# Mutations in an antibody Fv against an AlpA family transcriptional regulator

The binder covered a mostly helical surface of its target, an AlpA family transcriptional regulator from Betaproteobacteria. The site brought together an N-terminal stretch, a short central segment and the C-terminal helix, mixing hydrophobic side chains with polar and charged ones. All structures and binding changes were computed, with none measured at the bench.

Target sequence: MFSNKSETIPEALKNFDQLPDTANVRQPVVQALYACSPASVWRGVNAGRIPKPRKLSPRTTCWNVGELRAALIAAGNQGA

Starting Fv: VH: QVQLQESGPGLVKPSQTLSLTCSFSGFADKSYYFDLGWIRQPSGKGLEWLAYIRQRGDAYYNPSLKSRLTISKDTSKNQVSLKITSVTAADTAVYFCARATARVFNYWGQGTLVTVSS VL: DIQMTQSTSSLSASVGDRVTITCRASQRISNKVAWYQQKPGKAVKLLIYYGSRLASGVPSRFSGSGSGTDYTLTISSLQQEDFATYFCQQTYNSTVTFGQGTKLEIK

This is the structural model for those sequences.
Amino acid sequence: MFSNKSETIPEALKNFDQLPDTANVRQPVVQALYACSPASVWRGVNAGRIPKPRKLSPRTTCWNVGELRAALIAAGNQGA
Amino acid sequence: QVQLQESGPGLVKPSQTLSLTCSFSGFADKSYYFDLGWIRQPSGKGLEWLAYIRQRGDAYYNPSLKSRLTISKDTSKNQVSLKITSVTAADTAVYFCARATARVFNYWGQGTLVTVSS
Amino acid sequence: DIQMTQSTSSLSASVGDRVTITCRASQRISNKVAWYQQKPGKAVKLLIYYGSRLASGVPSRFSGSGSGTDYTLTISSLQQEDFATYFCQQTYNSTVTFGQGTKLEIK
Repeated sequence: MFSNKSETIPEALKNFDQLPDTANVRQPVVQALYACSPASVWRGVNAGRIPKPRKLSPRTTCWNVGELRAALIAAGNQGA
Repeated sequence: QVQLQESGPGLVKPSQTLSLTCSFSGFADKSYYFDLGWIRQPSGKGLEWLAYIRQRGDAYYNPSLKSRLTISKDTSKNQVSLKITSVTAADTAVYFCARATARVFNYWGQGTLVTVSS
Repeated sequence: DIQMTQSTSSLSASVGDRVTITCRASQRISNKVAWYQQKPGKAVKLLIYYGSRLASGVPSRFSGSGSGTDYTLTISSLQQEDFATYFCQQTYNSTVTFGQGTKLEIK
């Protein structure tokens, strides 16, 4: 099997494009999507640049895939 | 601001290889997750997707044209290139470079006309 | 491959009209539809993604709806600047397929 990859991308992103909008992901995926540190994720959330997370339980924080996609598309728009 | 700029030969003779380059700038310095692709439009006709290359390097091609297409990227130059071999008059079109997230093309270049003529 | 069909190739309307452009997918695509506007001599512009989400900077008179295989773009009150060709696109799988386009002409 030939490698189809020229760059390393975190495994958490491998199938992101295939996830349904109703799926949830944990913070490592968000850090990979925005190419930023854990602290920068939370600064982005507080500033409204990154969607607010949800609590599945008191100890389980996640982000909705559909909201992340919408935010990434919006960040890429001219003037965003 | 985000900018995509296509560069191509303008005129190509039949049977030759068409080479296109897209230079991009104004993307976030943080290397946000995105894909880059090529779409073409013959005069008076619709949009035809050719290829895209994901940020991680995987390439995807229009199945009907796959044997003639090669997409590649040069991250150090912020460029994506497309080659189309064995061109004919049917390859005459405006060629667009576009950026995508999850196959949604949210930024497009202005396009560059390529004419295939003897 | 998933085919996207815009059965209407051109459509005439007047300023102020409500205009609806339709697009049919050859299989169910879970709202994975984008809509684009192309004006002569201009870059293609994203209007709607994921069936109904409005892209940034797009006027609120544009909206998208639909489910399953049938999707629509609606302009609630047509403006002079809306003269353009409109394309749908499936974003469901790893290939990319556009509809044939619907040219909107002002009467």

Residues were numbered sequentially along each chain, not by an antibody scheme. Each mutant was made from and compared with the parent sequence, meaning the best design up to that point.

Mutant 1. Light-chain R53->Y, in CDR-L2, was predicted to be neutral and was not kept. The tyrosine rested against target A70. The starting Fv could not be placed reliably on the target, so its residues offered no contacts for comparison.

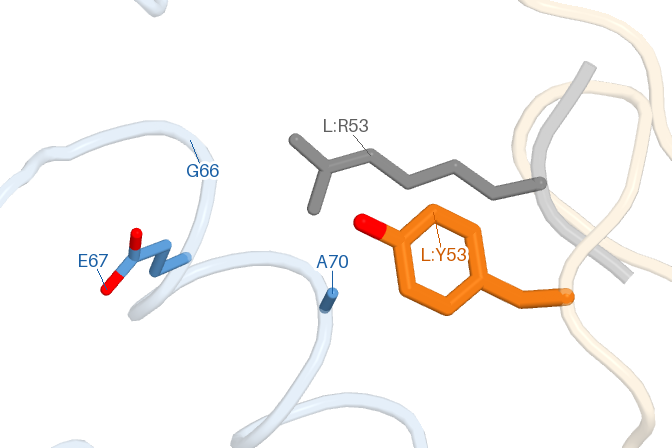
Light-chain R53->Y, with the old side chain in gray, the new one in orange, and target G66, E67 and A70 in blue. In every panel, a dashed line is a polar contact in that particular model; the text follows the consensus of the predictions, so the two can differ.

Mutant 2. Heavy-chain K30->S, in CDR-H1, was also predicted to be neutral. The serine made no consistent contact with the target, suggesting that this side chain mattered little. The parent sequence stayed the same.

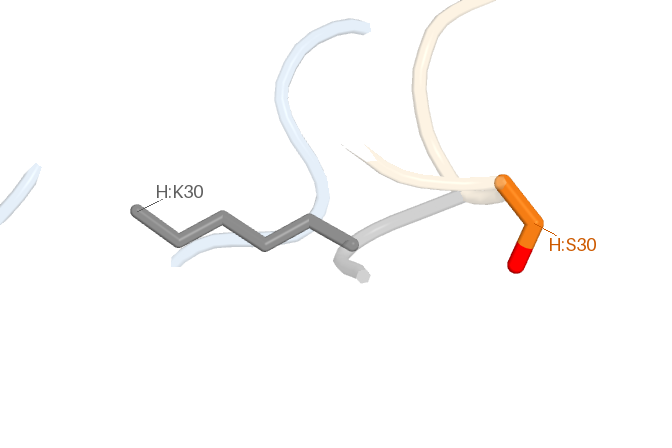
Heavy-chain K30->S, with the old binder laid onto the new pose and no target residue close enough to draw.

Mutant 3. In CDR-H2, heavy-chain R56->E was predicted to be deleterious, and the arginine stayed. The mutation reversed a positive charge, but neither version had a dependable placement, so contacts could not explain the loss.

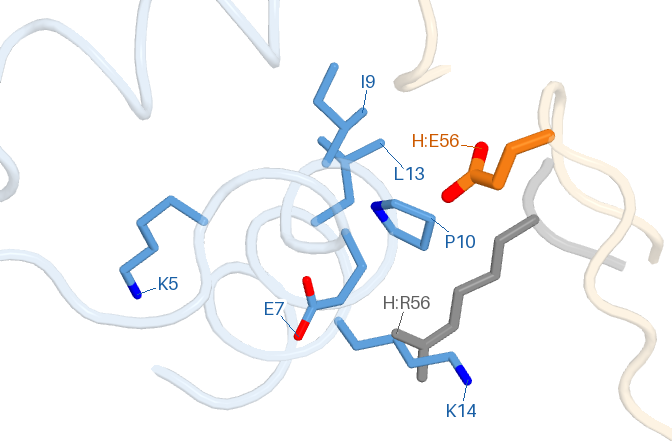
Heavy-chain R56->E, shown with target K5, E7, I9, P10, L13 and K14.

Mutant 4. The prediction for heavy-chain Y107->Q, in CDR-H3, was neutral. Exchanging the aromatic ring for a polar amide left the binding mode uncertain, and the mutation was dropped.

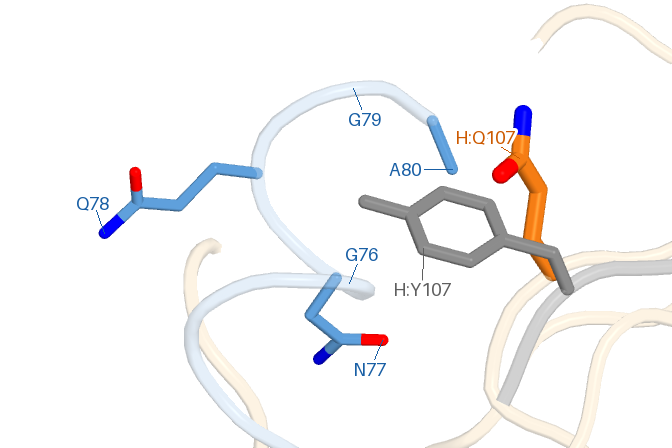
Heavy-chain Y107->Q beside target residues G76 to A80.

Mutant 5. Heavy-chain Y32->F, in CDR-H1, was predicted to be neutral and was set aside. The phenylalanine touched target A35, while its backbone hydrogen-bonded to the backbone of target L33. Neither contact called for a hydroxyl group, which may be why the two rings fared alike.

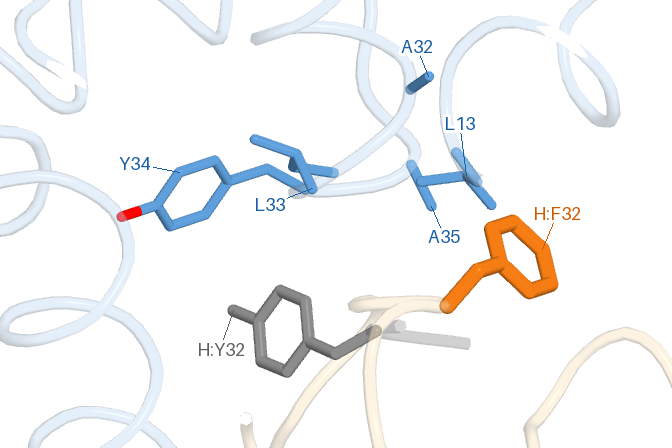
Heavy-chain Y32->F with target L13, A32, L33, Y34 and A35.

Mutant 6. Light-chain A55->N, in CDR-L2, had a neutral predicted effect. The asparagine added an amide and formed a hydrogen bond to target N77, but this brought no overall advantage, and the alanine remained.

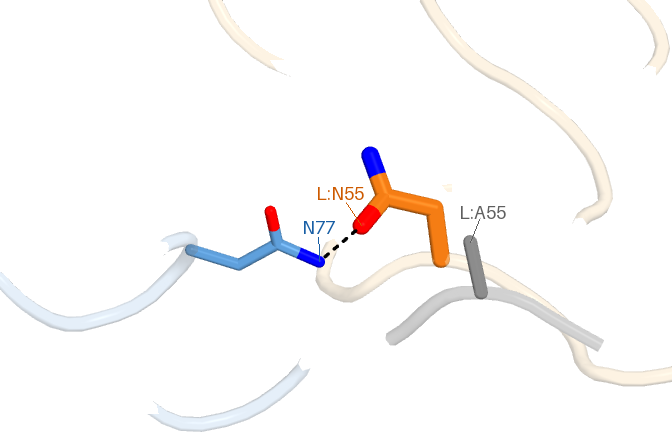
Light-chain A55->N next to target N77.

Mutant 7. Light-chain R53->H, in CDR-L2, was predicted to be neutral and was not adopted. The Fv still lacked a well-defined position on the target. Arginine, tyrosine and histidine had performed similarly, suggesting little preference here in the starting background.

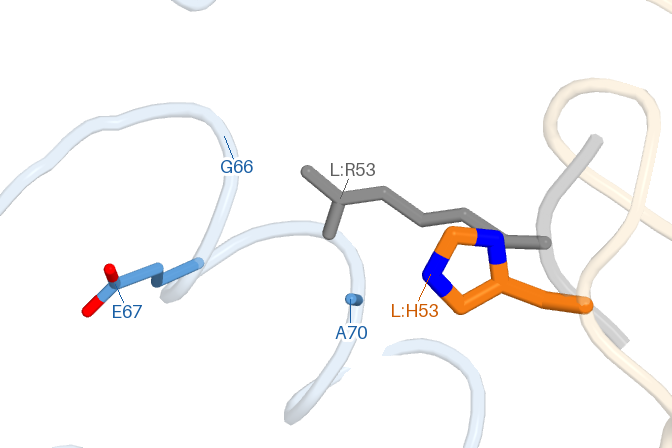
Light-chain R53->H with target G66, E67 and A70.

Mutant 8. Heavy-chain N106->Y, in CDR-H3, was predicted to be strongly beneficial. Where the asparagine version had no reliable placement, the tyrosine lay against target G76 and N77 in the C-terminal helix. Glycine leaves a helix backbone exposed, and a broad ring probably covered that patch better than a short amide could. This mutant became the parent sequence.

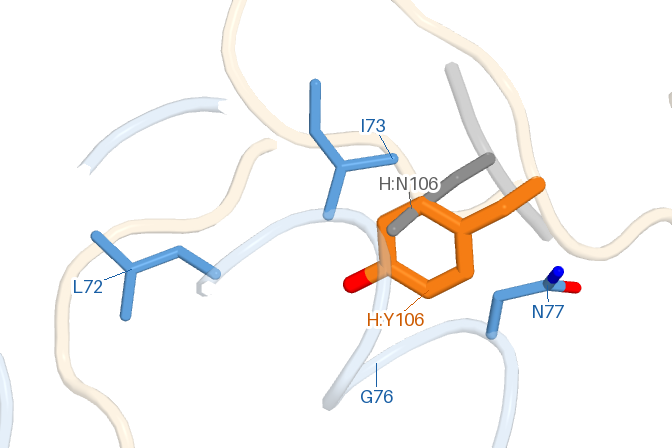
Heavy-chain N106->Y with target L72, I73, G76 and N77.

Mutant 9. In CDR-L2, light-chain Y50->L was predicted to be beneficial and was carried forward. The tyrosine had contacted target R69, A70 and I73, and the leucine retained only A70 and I73. Light-chain S56 also gained packing against target N77. A smaller aliphatic side chain may have suited this hydrophobic patch and let the loop settle along the helix.

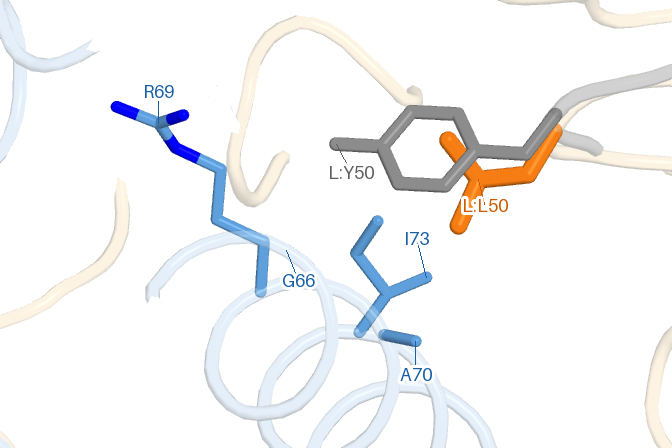
Light-chain Y50->L beside target G66, R69, A70 and I73.

Mutant 10. Light-chain A55->N, repeated on the updated parent sequence, was predicted to be strongly deleterious and was discarded. The alanine had only grazed target N77, whereas the asparagine hydrogen-bonded to it. However, neighbouring light-chain S56 lost both its backbone hydrogen bond and its packing with that residue. Farther away, heavy-chain Y33 lost contact with target L33, while heavy-chain R56 gained contact with target I9. The larger side chain probably disturbed an arrangement not yet established in the starting Fv, where the same mutation had been neutral.

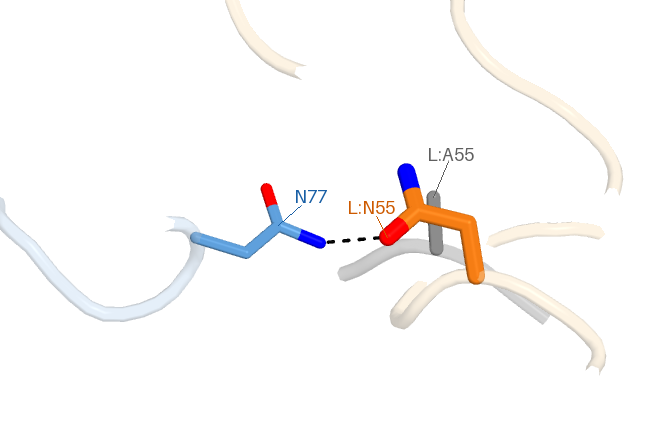
Light-chain A55->N, shown with target N77.

Mutant 11. Heavy-chain R56->D, in CDR-H2, was predicted to be strongly deleterious, leaving the parent sequence unchanged. The long arginine had leaned on target P10, but the short aspartate only brushed target K14. Since glutamate had also fared poorly, this position seemed to disfavor negative charge, shorter reach or both.

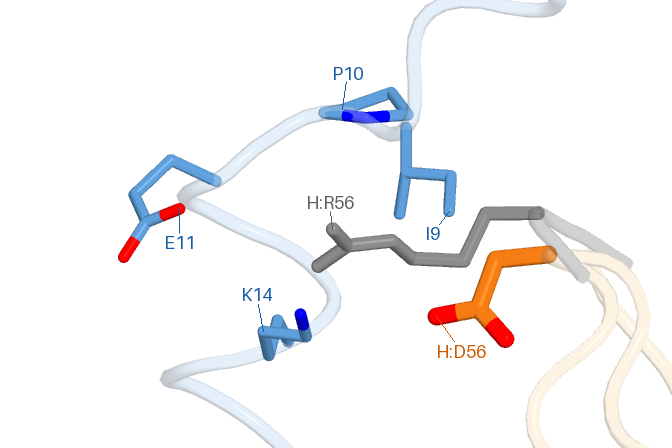
Heavy-chain R56->D with target I9, P10, E11 and K14.

Mutant 12. The predicted effect of light-chain L50->F, in CDR-L2, was deleterious, so the leucine stayed. The ring kept contact with target I73 but exchanged A70 for R69, and the Fv shifted. Heavy-chain Y32 gained packing with target Y34 and L72, but heavy-chain Y33 lost it with target D17 and L72, as did heavy-chain Y106 with target N77. Heavy-chain D35 also approached the like-charged target D17. With both tyrosine and phenylalanine ranking below leucine, an aromatic ring seemed a poorer fit here.

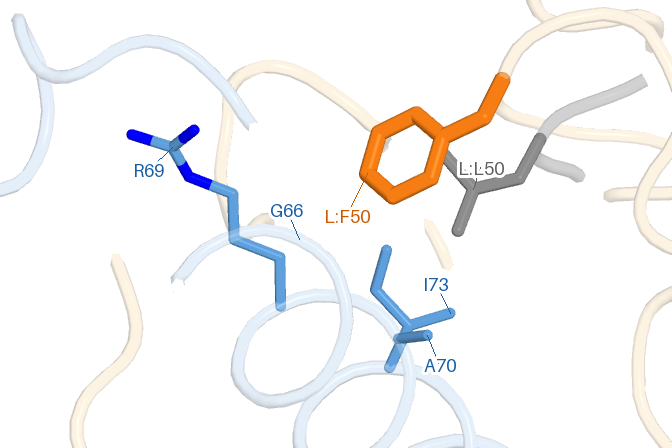
Light-chain L50->F with target G66, R69, A70 and I73.

Mutant 13. Heavy-chain R54->W, in CDR-H2, was predicted to be strongly beneficial and entered the parent sequence. The arginine had packed against target D17 and formed a salt bridge with it. Tryptophan gave up the bridge but kept the packing and reached target L13, and covering that leucine plausibly outweighed the lost charge pair. Elsewhere, heavy-chain F27 and D29 gained contacts with target A80 and A75, respectively, and heavy-chain S31 hydrogen-bonded to the backbone of target L33. Packing was lost between heavy-chain R56 and target P10, and between light-chain S56 and target N77.

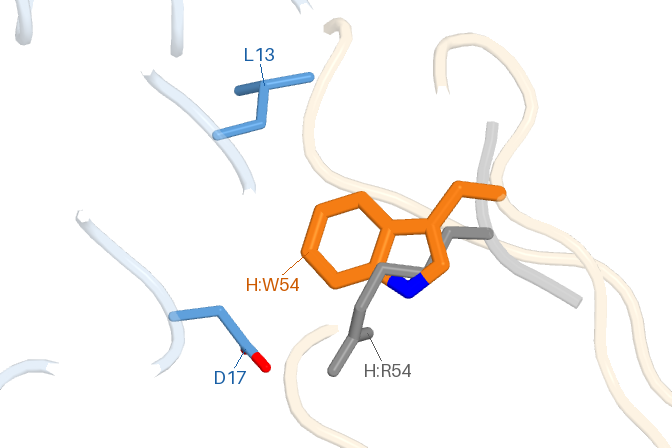
Heavy-chain R54->W next to target L13 and D17.

Mutant 14. In CDR-H3, heavy-chain R103->Y was predicted to be strongly deleterious and was rejected. The arginine had formed a salt bridge with target D17, and with tyrosine the Fv could no longer be placed with confidence. Because heavy-chain R54 was already gone, this mutation probably deprived the aspartate of its remaining positive partner.

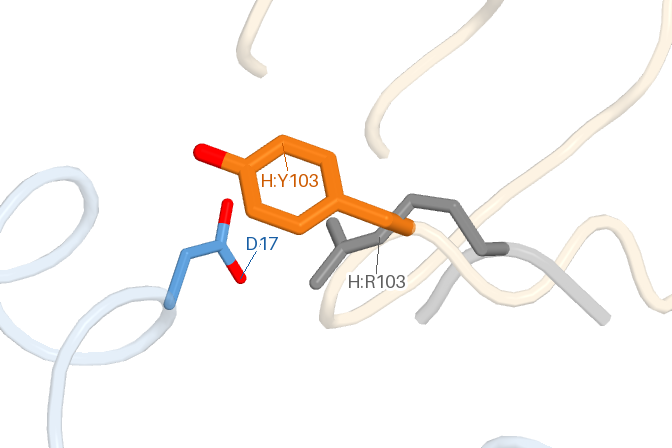
Heavy-chain R103->Y with target D17.

Mutant 15. Light-chain K32->E, in CDR-L1, was predicted to be strongly deleterious, and the lysine was retained. It had formed a salt bridge with target D21 while lying near the like-charged target R69. Glutamate might in principle have paired with that arginine, but no dependable binding mode emerged. Attraction to target D21 apparently mattered more than repulsion from target R69.

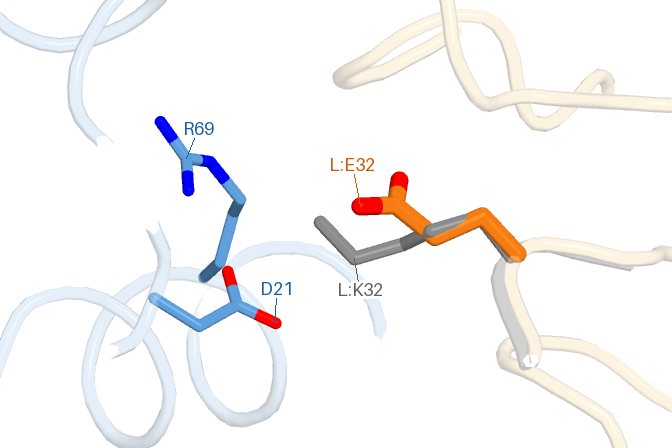
Light-chain K32->E, with the mutant laid onto the earlier design's pose beside target D21 and R69.

Mutant 16. Heavy-chain T101->S, in CDR-H3, was predicted to be strongly deleterious and was not kept. Threonine had contacted target L72 and I73, whereas serine reached only I73. The hydrogen bond from heavy-chain S31 to the backbone of target L33 also disappeared. Serine preserves the hydroxyl but lacks the methyl group, which likely filled a small hydrophobic space against the helix.

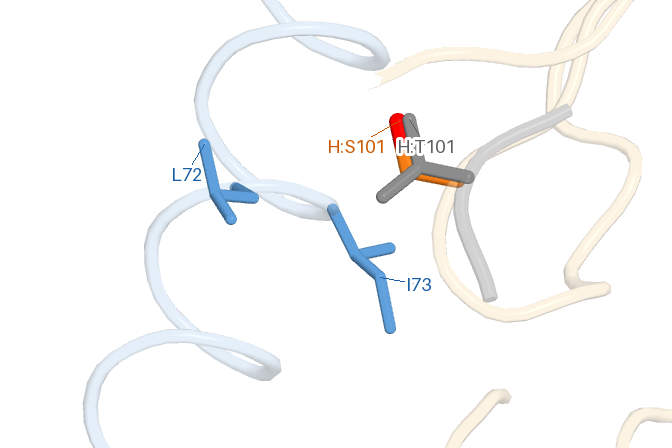
Heavy-chain T101->S beside target L72 and I73.

The best design was mutant 13, which combined heavy-chain N106->Y, light-chain Y50->L and heavy-chain R54->W. It ranked far above the starting Fv and had a confidently predicted interface.

Final Fv: VH: QVQLQESGPGLVKPSQTLSLTCSFSGFADKSYYFDLGWIRQPSGKGLEWLAYIWQRGDAYYNPSLKSRLTISKDTSKNQVSLKITSVTAADTAVYFCARATARVFYYWGQGTLVTVSS VL: DIQMTQSTSSLSASVGDRVTITCRASQRISNKVAWYQQKPGKAVKLLIYLGSRLASGVPSRFSGSGSGTDYTLTISSLQQEDFATYFCQQTYNSTVTFGQGTKLEIK

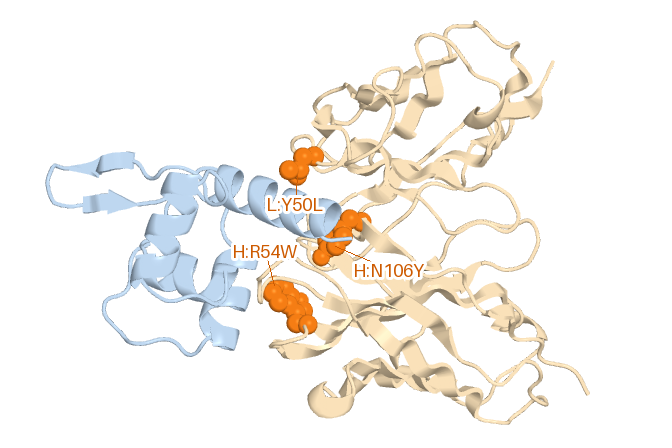
The whole final complex, with the target in pale blue, the binder in pale orange and the side chains that differ from the start as orange spheres.

## What the predictions favored

Along the target's C-terminal helix, the predictions favored closely fitted packing. That meant tyrosine at heavy-chain 106 over target G76 and N77, threonine at heavy-chain 101 against target L72 and I73, and leucine at light-chain 50 against target A70 and I73. Heavy-chain A102 and V104 and light-chain Y49 also gathered around target I73, although they were never varied.

Around target L13, aromatic side chains carried the modelled interface. Tryptophan was preferred to arginine at heavy-chain 54, alongside heavy-chain Y32 and the unvaried heavy-chain Y33, which also hydrogen-bonded to target D17 and R69. The target's acidic D17 and D21 were best served by positive partners, heavy-chain R103 and light-chain K32, respectively.

The predictions argued against removing either of those charges, placing an acid at heavy-chain 56, using an aromatic ring at light-chain 50, or trimming heavy-chain T101 to serine. Once CDR-L2 lay against target N77, they also favored a small alanine at light-chain 55 over an asparagine whose hydrogen bond came with the loss of its neighbour's contacts.